# Editing a minibinder against an Acinetobacter DUF2845 protein

The target was a DUF2845 domain-containing protein from an unclassified Acinetobacter.

Target sequence: MKYLIFGVILAFCTTAYAANDSRSVRSPDGVIVILGDSRQKVLDAFRRDRPISVNNYFLDDGRVYGRATDYVYQVDNSNYTITVLRERVYRISWERR

Starting binder sequence: NSSAYRYSENELSSLYEIARRRRGKLKGRKKATYAEVKNLLRELGIEVIEEEESEDSLFDILFNAAYLMRKKGVSEEEIERILKEIVEKLENQ

Structure prediction before any mutation:
Amino acid sequence: MKYLIFGVILAFCTTAYAANDSRSVRSPDGVIVILGDSRQKVLDAFRRDRPISVNNYFLDDGRVYGRATDYVYQVDNSNYTITVLRERVYRISWERR
Amino acid sequence: NSSAYRYSENELSSLYEIARRRRGKLKGRKKATYAEVKNLLRELGIEVIEEEESEDSLFDILFNAAYLMRKKGVSEEEIERILKEIVEKLENQ
């Protein structure tokens, strides 16, 4: 009984907010990308930077749903994930390398 | 938080194929047909969502409707039947 409850708590903890949210990111070229910016603004801001990964998927987070892309870039000592949902920046998060 | 899901293209491929087949029946139709599709979906209680800057907003409407129906537990056979009825009401205009 105790171990089942403990295991459930750990599973919920692993789904809760492992990355830091931000409203903006400054690209290495000095261009600032913010929530609501277009996909093209992201690509232009990072045109001299290869993303670590690009993932296309269908997002459903309970509030919004649609086609999404995660662009992961290294900025300084962090990996920034820029989530583009329906062609607009929906979320910017980062995690120190 | 059980409501946060990310689906690969393979996980939704059957819904994509359903939407593509039904969209194909409306090839060459005018924008007024799009409004009629949206209204019929709304009468069924299905939220209508369009992608911004989409090249084919009718496809997106049908695909998102199929997704919502599957999320509510409608079988893929029933999803295609429902979309087929909507499309057939608008064919031959």
């Amino acid at each position: 009984m105790k171990y089942l409850i403990f295991g459930v708590i750990l599973a919920f903890c692993t789904t809760a907010y492992a990355a830091n949210d931000s409203r903006s990111v400054r690209s290495p070229d000095g261009v600032i990308v913010i929530l609501g910016d277009s996909r093209q603004k992201v690509l232009d801001a990072f045109r001299r930077d290869r993303p670590i990964s690009v993932n296309n998927y269908f997002l459903d987070d309970g509030r919004v749903y649609g086609r999404a892309t995660d662009y992961v870039y290294q900025v300084d000592n962090s990996n920034y994930t820029i989530t583009v949902l329906r062609e607009r920046v929906y979320r910017i998060s980062w995690e120190r390398r | 938080n059980s409501s946060a899901y990310r689906y690969s293209e393979n996980e939704l491929s059957s819904l994509y194929e359903i939407a593509r087949r039904r969209r194909g029946k409306l090839k060459g139709r005018k924008k007024a047909t799009y409004a009629e599709v949206k209204n019929l979906l709304r009468e069924l209680g299905i939220e209508v969502i369009e992608e911004e800057e989409s090249e084919d907003s009718l496809f997106d409407i049908l695909f998102n409707a199929a997704y919502l129906m599957r999320k509510k537990g409608v079988s893929e056979e029933e999803i295609e039947r429902i979309l087929k009825e909507i499309v057939e009401k608008l064919e031959n205009q």

All structures and effects on binding described here were predicted by computation, and none was measured in a laboratory.

## Round 1: Y7F, E47M, D60G and F63A

The binder received Y7F in its first strand, E47M in a loop, and D60G and F63A in its third helix. The starting design, which served as the first incumbent (the best design so far), could not be placed reliably on the target, so the old residues had no assignable partners.

The variant was predicted to engage the target less strongly than the incumbent did. Its placement was also uncertain. Glycine tends to destabilize helices, but the loss could not be traced to any one edit.

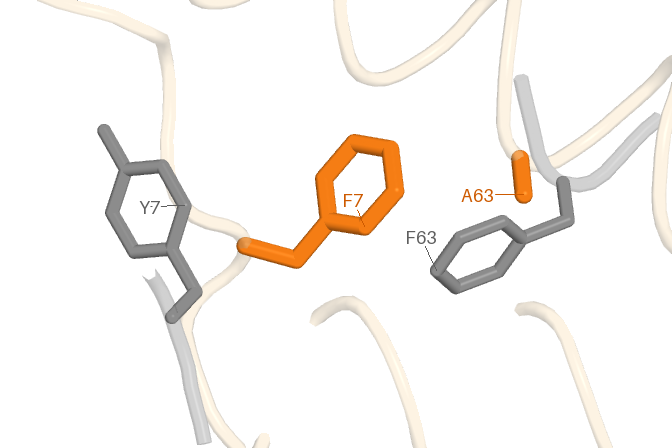
Y7F and F63A, with the old binder laid onto the new pose and no target residue near enough to draw; close-ups show old side chains in gray, new ones in orange and target residues in blue. Dashes in these pictures mark polar contacts in a single prediction; the discussion ignores those that don't recur across predictions.

## Round 2: Y67R

Y67R replaced an aromatic residue in the binder's third helix with a long, positively charged one. The tyrosine had no established contacts.

This edit was predicted to hurt binding. No dependable pose emerged to explain why, and the starting design remained the incumbent.

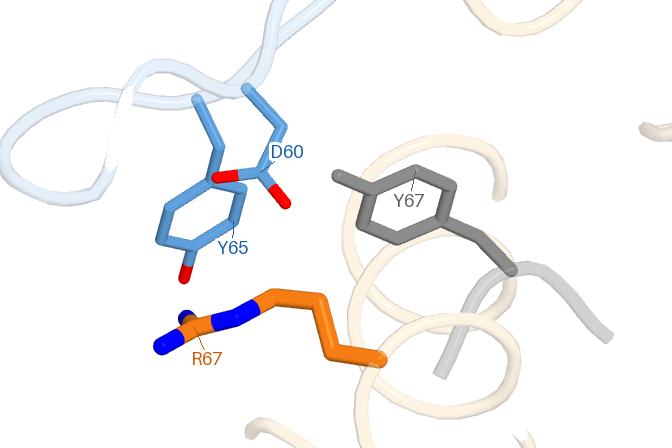
Y67R near target D60 and Y65, with the old binder laid onto the new pose.

## Round 3: F63M

One turn earlier in that helix, F63M exchanged a rigid ring, with no known partner, for a flexible hydrophobic chain.

In terms of predicted binding, the variant was impaired and was set aside. Its position on the target remained unresolved, leaving the cause open.

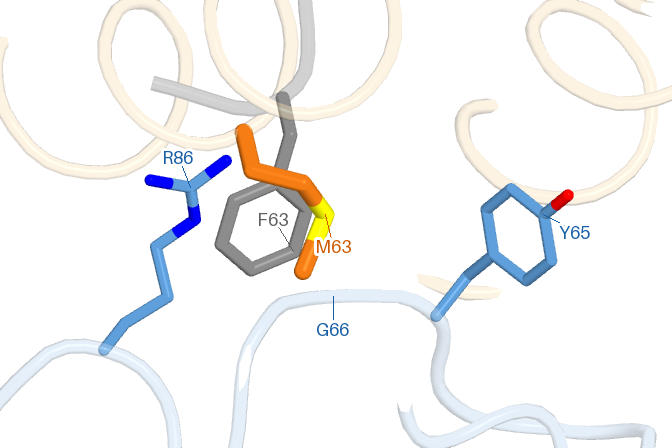
F63M near target Y65, G66 and R86, with the old binder laid onto the new pose.

## Round 4: Y67K

Y67K put lysine in place of the binder's Y67, whose partners were still undefined.

The model indicated impaired binding, again without a trustworthy pose. Both positively charged replacements had fared worse than tyrosine, suggesting that the ring or its hydroxyl offered something they lacked.

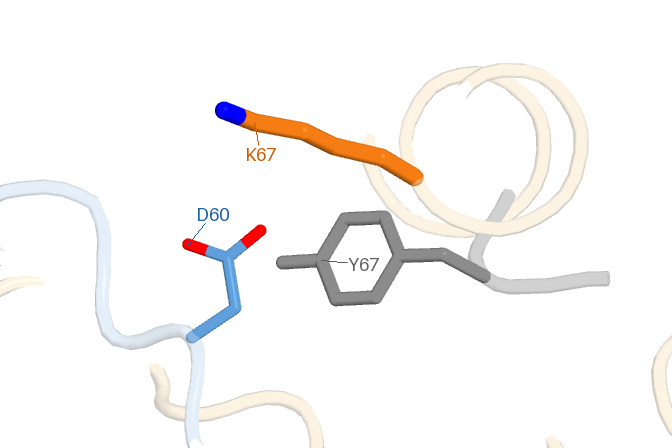
Y67K near target D60, with the old binder laid onto the new pose.

## Round 5: Y5K

Y5K replaced a tyrosine in the binder's first strand, likewise without assignable contacts.

The Y5K variant was predicted to engage the target more strongly than the incumbent did, and took its place. The binder now had a credible pose, in which the backbone of K5 formed a hydrogen bond with the backbone of target D60, as occurs when strands pair. Such a bond does not require a lysine side chain. Removing the bulky ring may have let the strand settle against the target, although the contacts did not establish this.

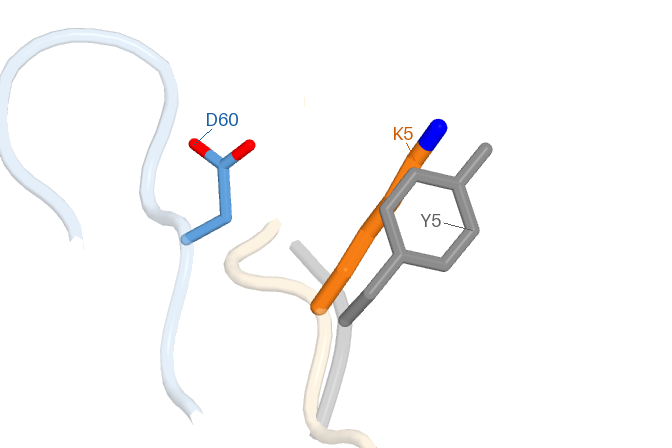
Y5K beside target D60.

## Round 6: E51Q, E53R, N64Q and L68A

E51Q and E53R altered a binder loop, while N64Q and L68A altered the third helix. E51 had rested against target R86, and E53 had grazed target E87. N64 had packed against target Y65, which L68 only brushed.

Together, these edits were predicted to leave binding about the same, and they were not retained. Q51 stayed against target R86 and added a hydrogen bond to it, whereas R53 found no lasting partner. Q64 and A68 met target Y65 much as their predecessors had. These positions appeared tolerant, though opposing effects might have cancelled.

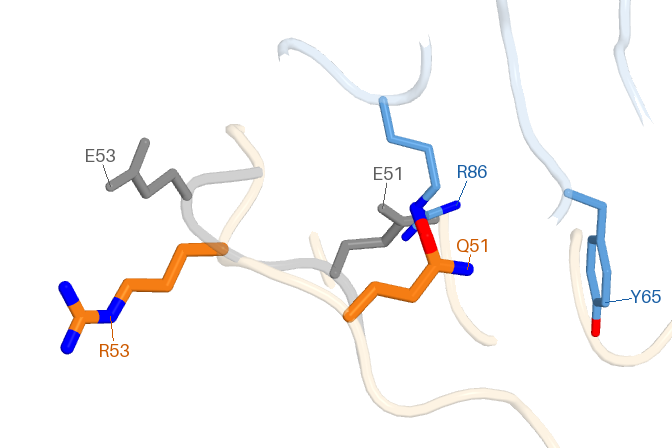
E51Q and E53R with target Y65 and R86, the old binder laid onto the new pose.

## Round 7: L12R, E51K, E53L and Y67V

This round combined L12R in the binder's first helix, E51K and E53L in the loop, and Y67V in the third helix. L12 had packed against target F58, E51 against target R86, and E53 lightly against target E87. The binder's Y67 had lain against target F58, D60 and Y65 and formed a hydrogen bond with that aspartate.

Predicted binding was severely impaired, and the pose became unreliable. Several explanations were plausible: arginine brought charge to a hydrophobic contact, lysine risked repulsion from target R86, and valine lacked tyrosine's reach and hydroxyl. Their contributions could not be separated, and all the edits were discarded.

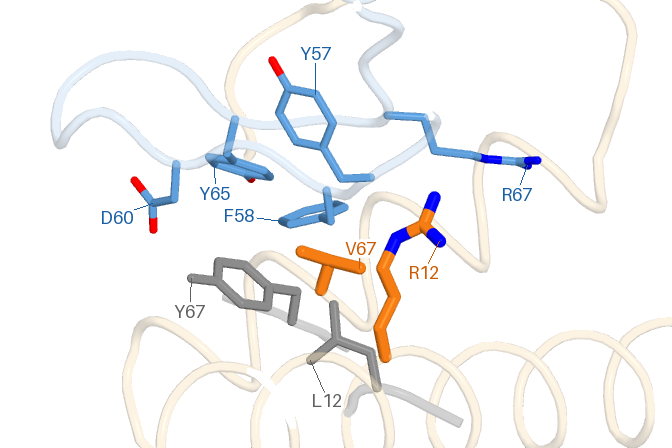
L12R and Y67V with target Y57, F58, D60, Y65 and R67, the variant laid onto the earlier design's pose.

## Round 8: L12N

L12N replaced the binder leucine that packed against target F58 with a polar residue of similar size.

The model indicated greatly impaired binding, and the variant could no longer be placed with confidence. This single edit isolated the importance of position 12. Leucine probably suited the target's phenylalanine because it covered the ring with nonpolar surface, whereas an amide would give up water there without finding replacement hydrogen bonds.

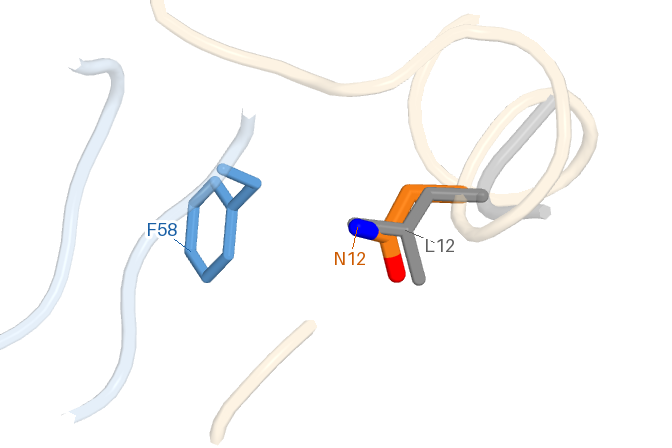
L12N beside target F58, with the variant laid onto the earlier design's pose.

## Round 9: K5E

K5E reversed the charge at binder position 5, whose backbone was hydrogen-bonded to that of target D60.

The variant was predicted to engage the target about as strongly as the incumbent did, so K5 stayed. The backbone bond survived, and the binder's F63 gained contact with target R67. Since either charge served, the earlier benefit of Y5K probably came from exchanging tyrosine for a flexible polar residue, with little owed to attraction between lysine and aspartate.

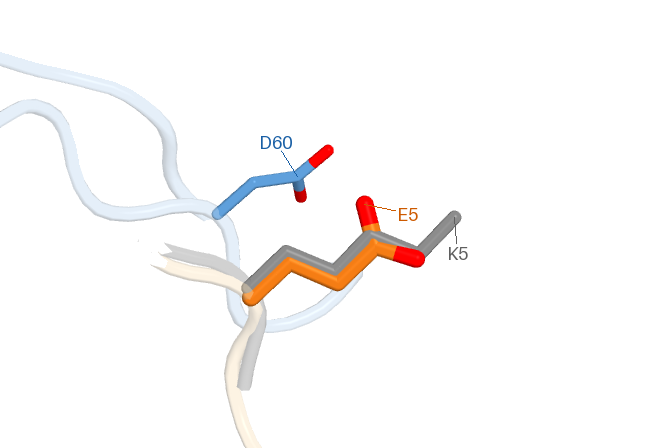
K5E beside target D60.

## Round 10: L12K, E47Q, E51N and K71R

The binder received L12K in its first helix, E47Q and E51N in the loop, and K71R in its third helix. L12 had covered target F58, E47 had skimmed target Y65, and E51 had leaned on target R86. K71 had formed a salt bridge with target D60.

This combination was predicted to hurt binding badly and was rejected. No reliable pose remained. The result agreed with a need for hydrophobic character at position 12, although the other edits could also have contributed.

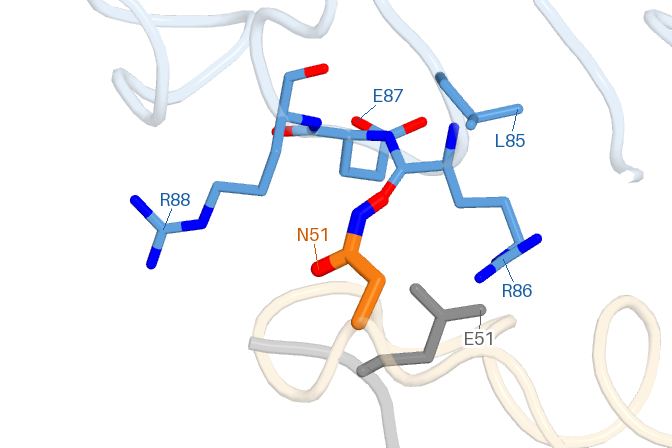
E51N near target L85, R86, E87 and R88.

## Round 11: N64D

N64D introduced a negative charge into the binder's third helix, where asparagine had packed against target Y65.

Predicted binding was essentially unchanged, and N64 was kept. The aspartate preserved the packing and added a salt bridge to target R86. The cost of drawing charged groups partly out of water may have offset their attraction.

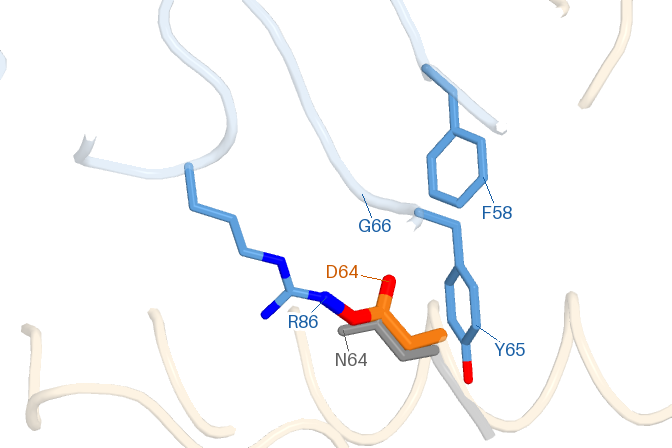
N64D among target F58, Y65, G66 and R86.

## Round 12: D60T

D60T replaced the binder's own D60, a third-helix residue that had formed a salt bridge with target R67.

The model indicated largely unaltered binding, and the incumbent stood. Threonine made no persistent contact with the target, so the bridge appeared dispensable in this setting.

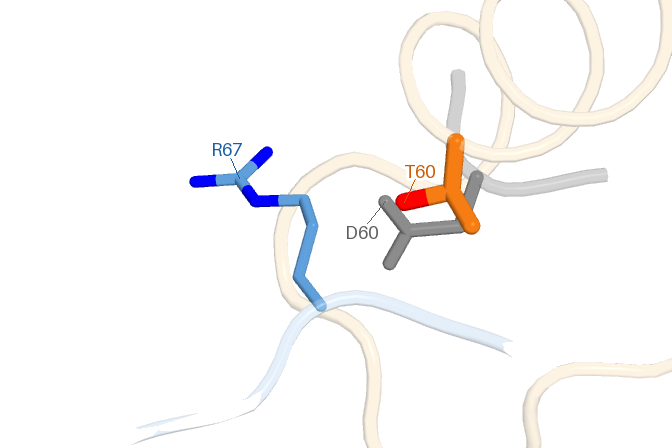
The binder's D60T edit beside target R67.

## Round 13: D56E

D56E lengthened an acidic side chain by one methylene group in the loop preceding the binder's third helix. The aspartate had made no sustained contact with the target.

The variant was predicted to engage the target far more strongly than the incumbent did, and replaced it. E56 both packed against target R86 and formed a salt bridge with it. Because the charge was the same, the likely advantage was reach. The binder's F63 also gained contact with target R67, but that had occurred with K5E without evident benefit.

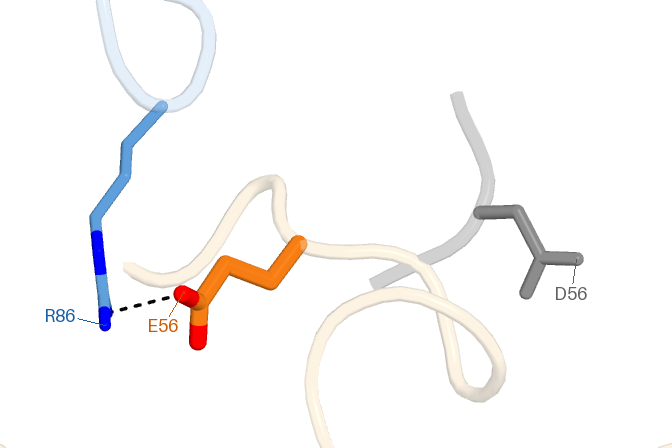
D56E beside target R86, with the old binder laid onto the new pose.

## Round 14: I49P

I49P placed proline in a binder loop, where isoleucine had packed against target Y65 and R86.

This edit was predicted to make little difference to binding and was not adopted in this round. P49 had no stable target contact. Elsewhere, the binder's E51 formed a salt bridge with target R86, while the binder's D60 approached the like-charged target E87. These changes may have balanced out, or the isoleucine may have contributed little.

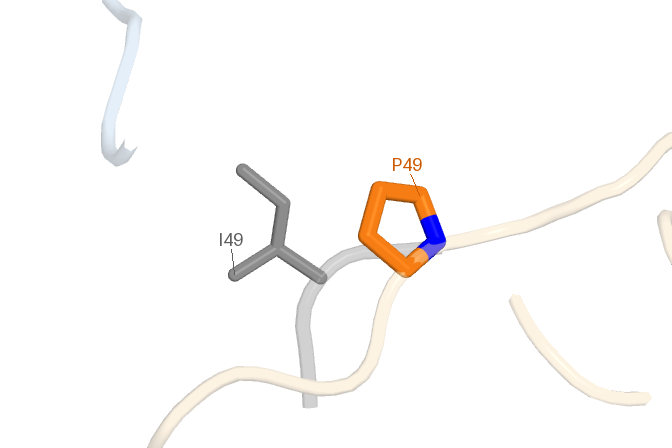
I49P, with the old binder laid onto the new pose and no target residue near enough to draw.

## Round 15: A32L

A32L enlarged a residue in the binder's second helix that had no regular contact with the target.

Predicted binding was impaired, so alanine stayed. The leucine found no target partner either, and the contacts did not explain the loss. The extra bulk may have disturbed the binder's own fold.

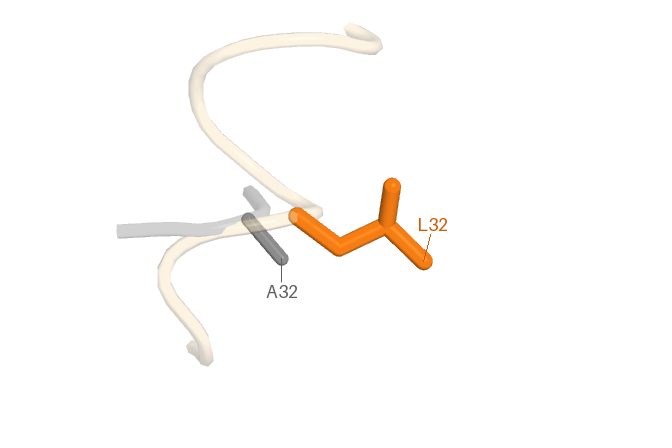
A32L, with the old binder laid onto the new pose and no target residue near enough to draw.

## Round 16: A4I, I46V, I49P and F63L

A4I, I46V and I49P altered binder loops, and F63L altered the third helix. A4 had packed against target D61, while I46 had no steady partner. I49 had contacted target Y65 and R86, and F63 had contacted target F58 and R67.

The model indicated improved binding, and the variant became the incumbent. I4 still packed against target D61, V46 remained without a partner, and P49 only brushed target R86. L63 kept the phenylalanine's partners, and the binder's Y16 newly packed against target R67. A closer fit at position 4 or 63 was plausible, but no single edit could be credited. I49P, the only one tried alone, had been about neutral.

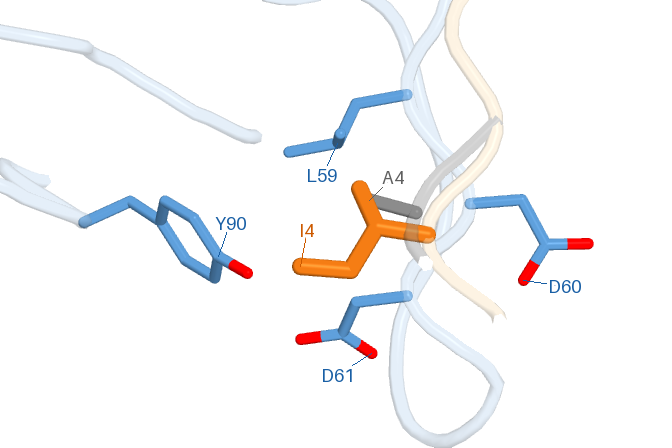
A4I among target L59, D60, D61 and Y90.

## The resulting design

The best design overall came from round 16 and carried A4I, Y5K, I46V, I49P, D56E and F63L. It had a confidently modelled interface and was predicted to bind far better than the starting design.

Final binder sequence: NSSIKRYSENELSSLYEIARRRRGKLKGRKKATYAEVKNLLRELGVEVPEEEESEESLFDILLNAAYLMRKKGVSEEEIERILKEIVEKLENQ

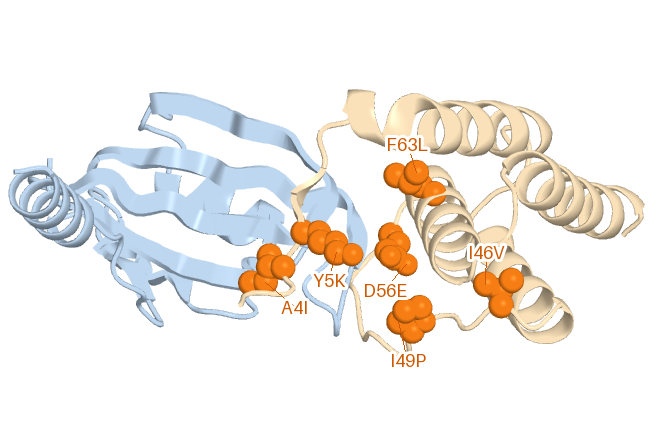
The whole final complex, with the target in pale blue, the binder in pale orange and the side chains that differ from the start as orange spheres.

## What the predictions favored

The predictions favored a binder that paired its first strand with the target, through backbone hydrogen bonds from K5 to target D60 and from Y7 to target F58. Position 5 accepted a flexible residue of either charge, and tyrosine fared worse. Alongside, binder I4 met target D61, and binder R6 packed against and hydrogen-bonded to target Y57, despite lying near the like-charged target R91.

They also favored nonpolar cover for target F58, supplied by binder Y7, L12, L63 and Y67, with the clearest evidence for leucine at position 12. Tyrosine at binder position 67 additionally reached target Y65 and hydrogen-bonded to target D60, which formed a salt bridge with binder K71. Binder N64 and L68 packed against target Y65, and binder Y16, F59 and L63 against target R67.

Among acidic residues, placement mattered. Glutamate at binder position 56, long enough to reach target R86, brought a large predicted gain, whereas adding a salt bridge from position 64 or losing one from position 60 changed little. The predictions argued against polar or charged residues at binder position 12, leucine at position 32 and, at least in the starting design, methionine at position 63 or a positive side chain in place of Y67.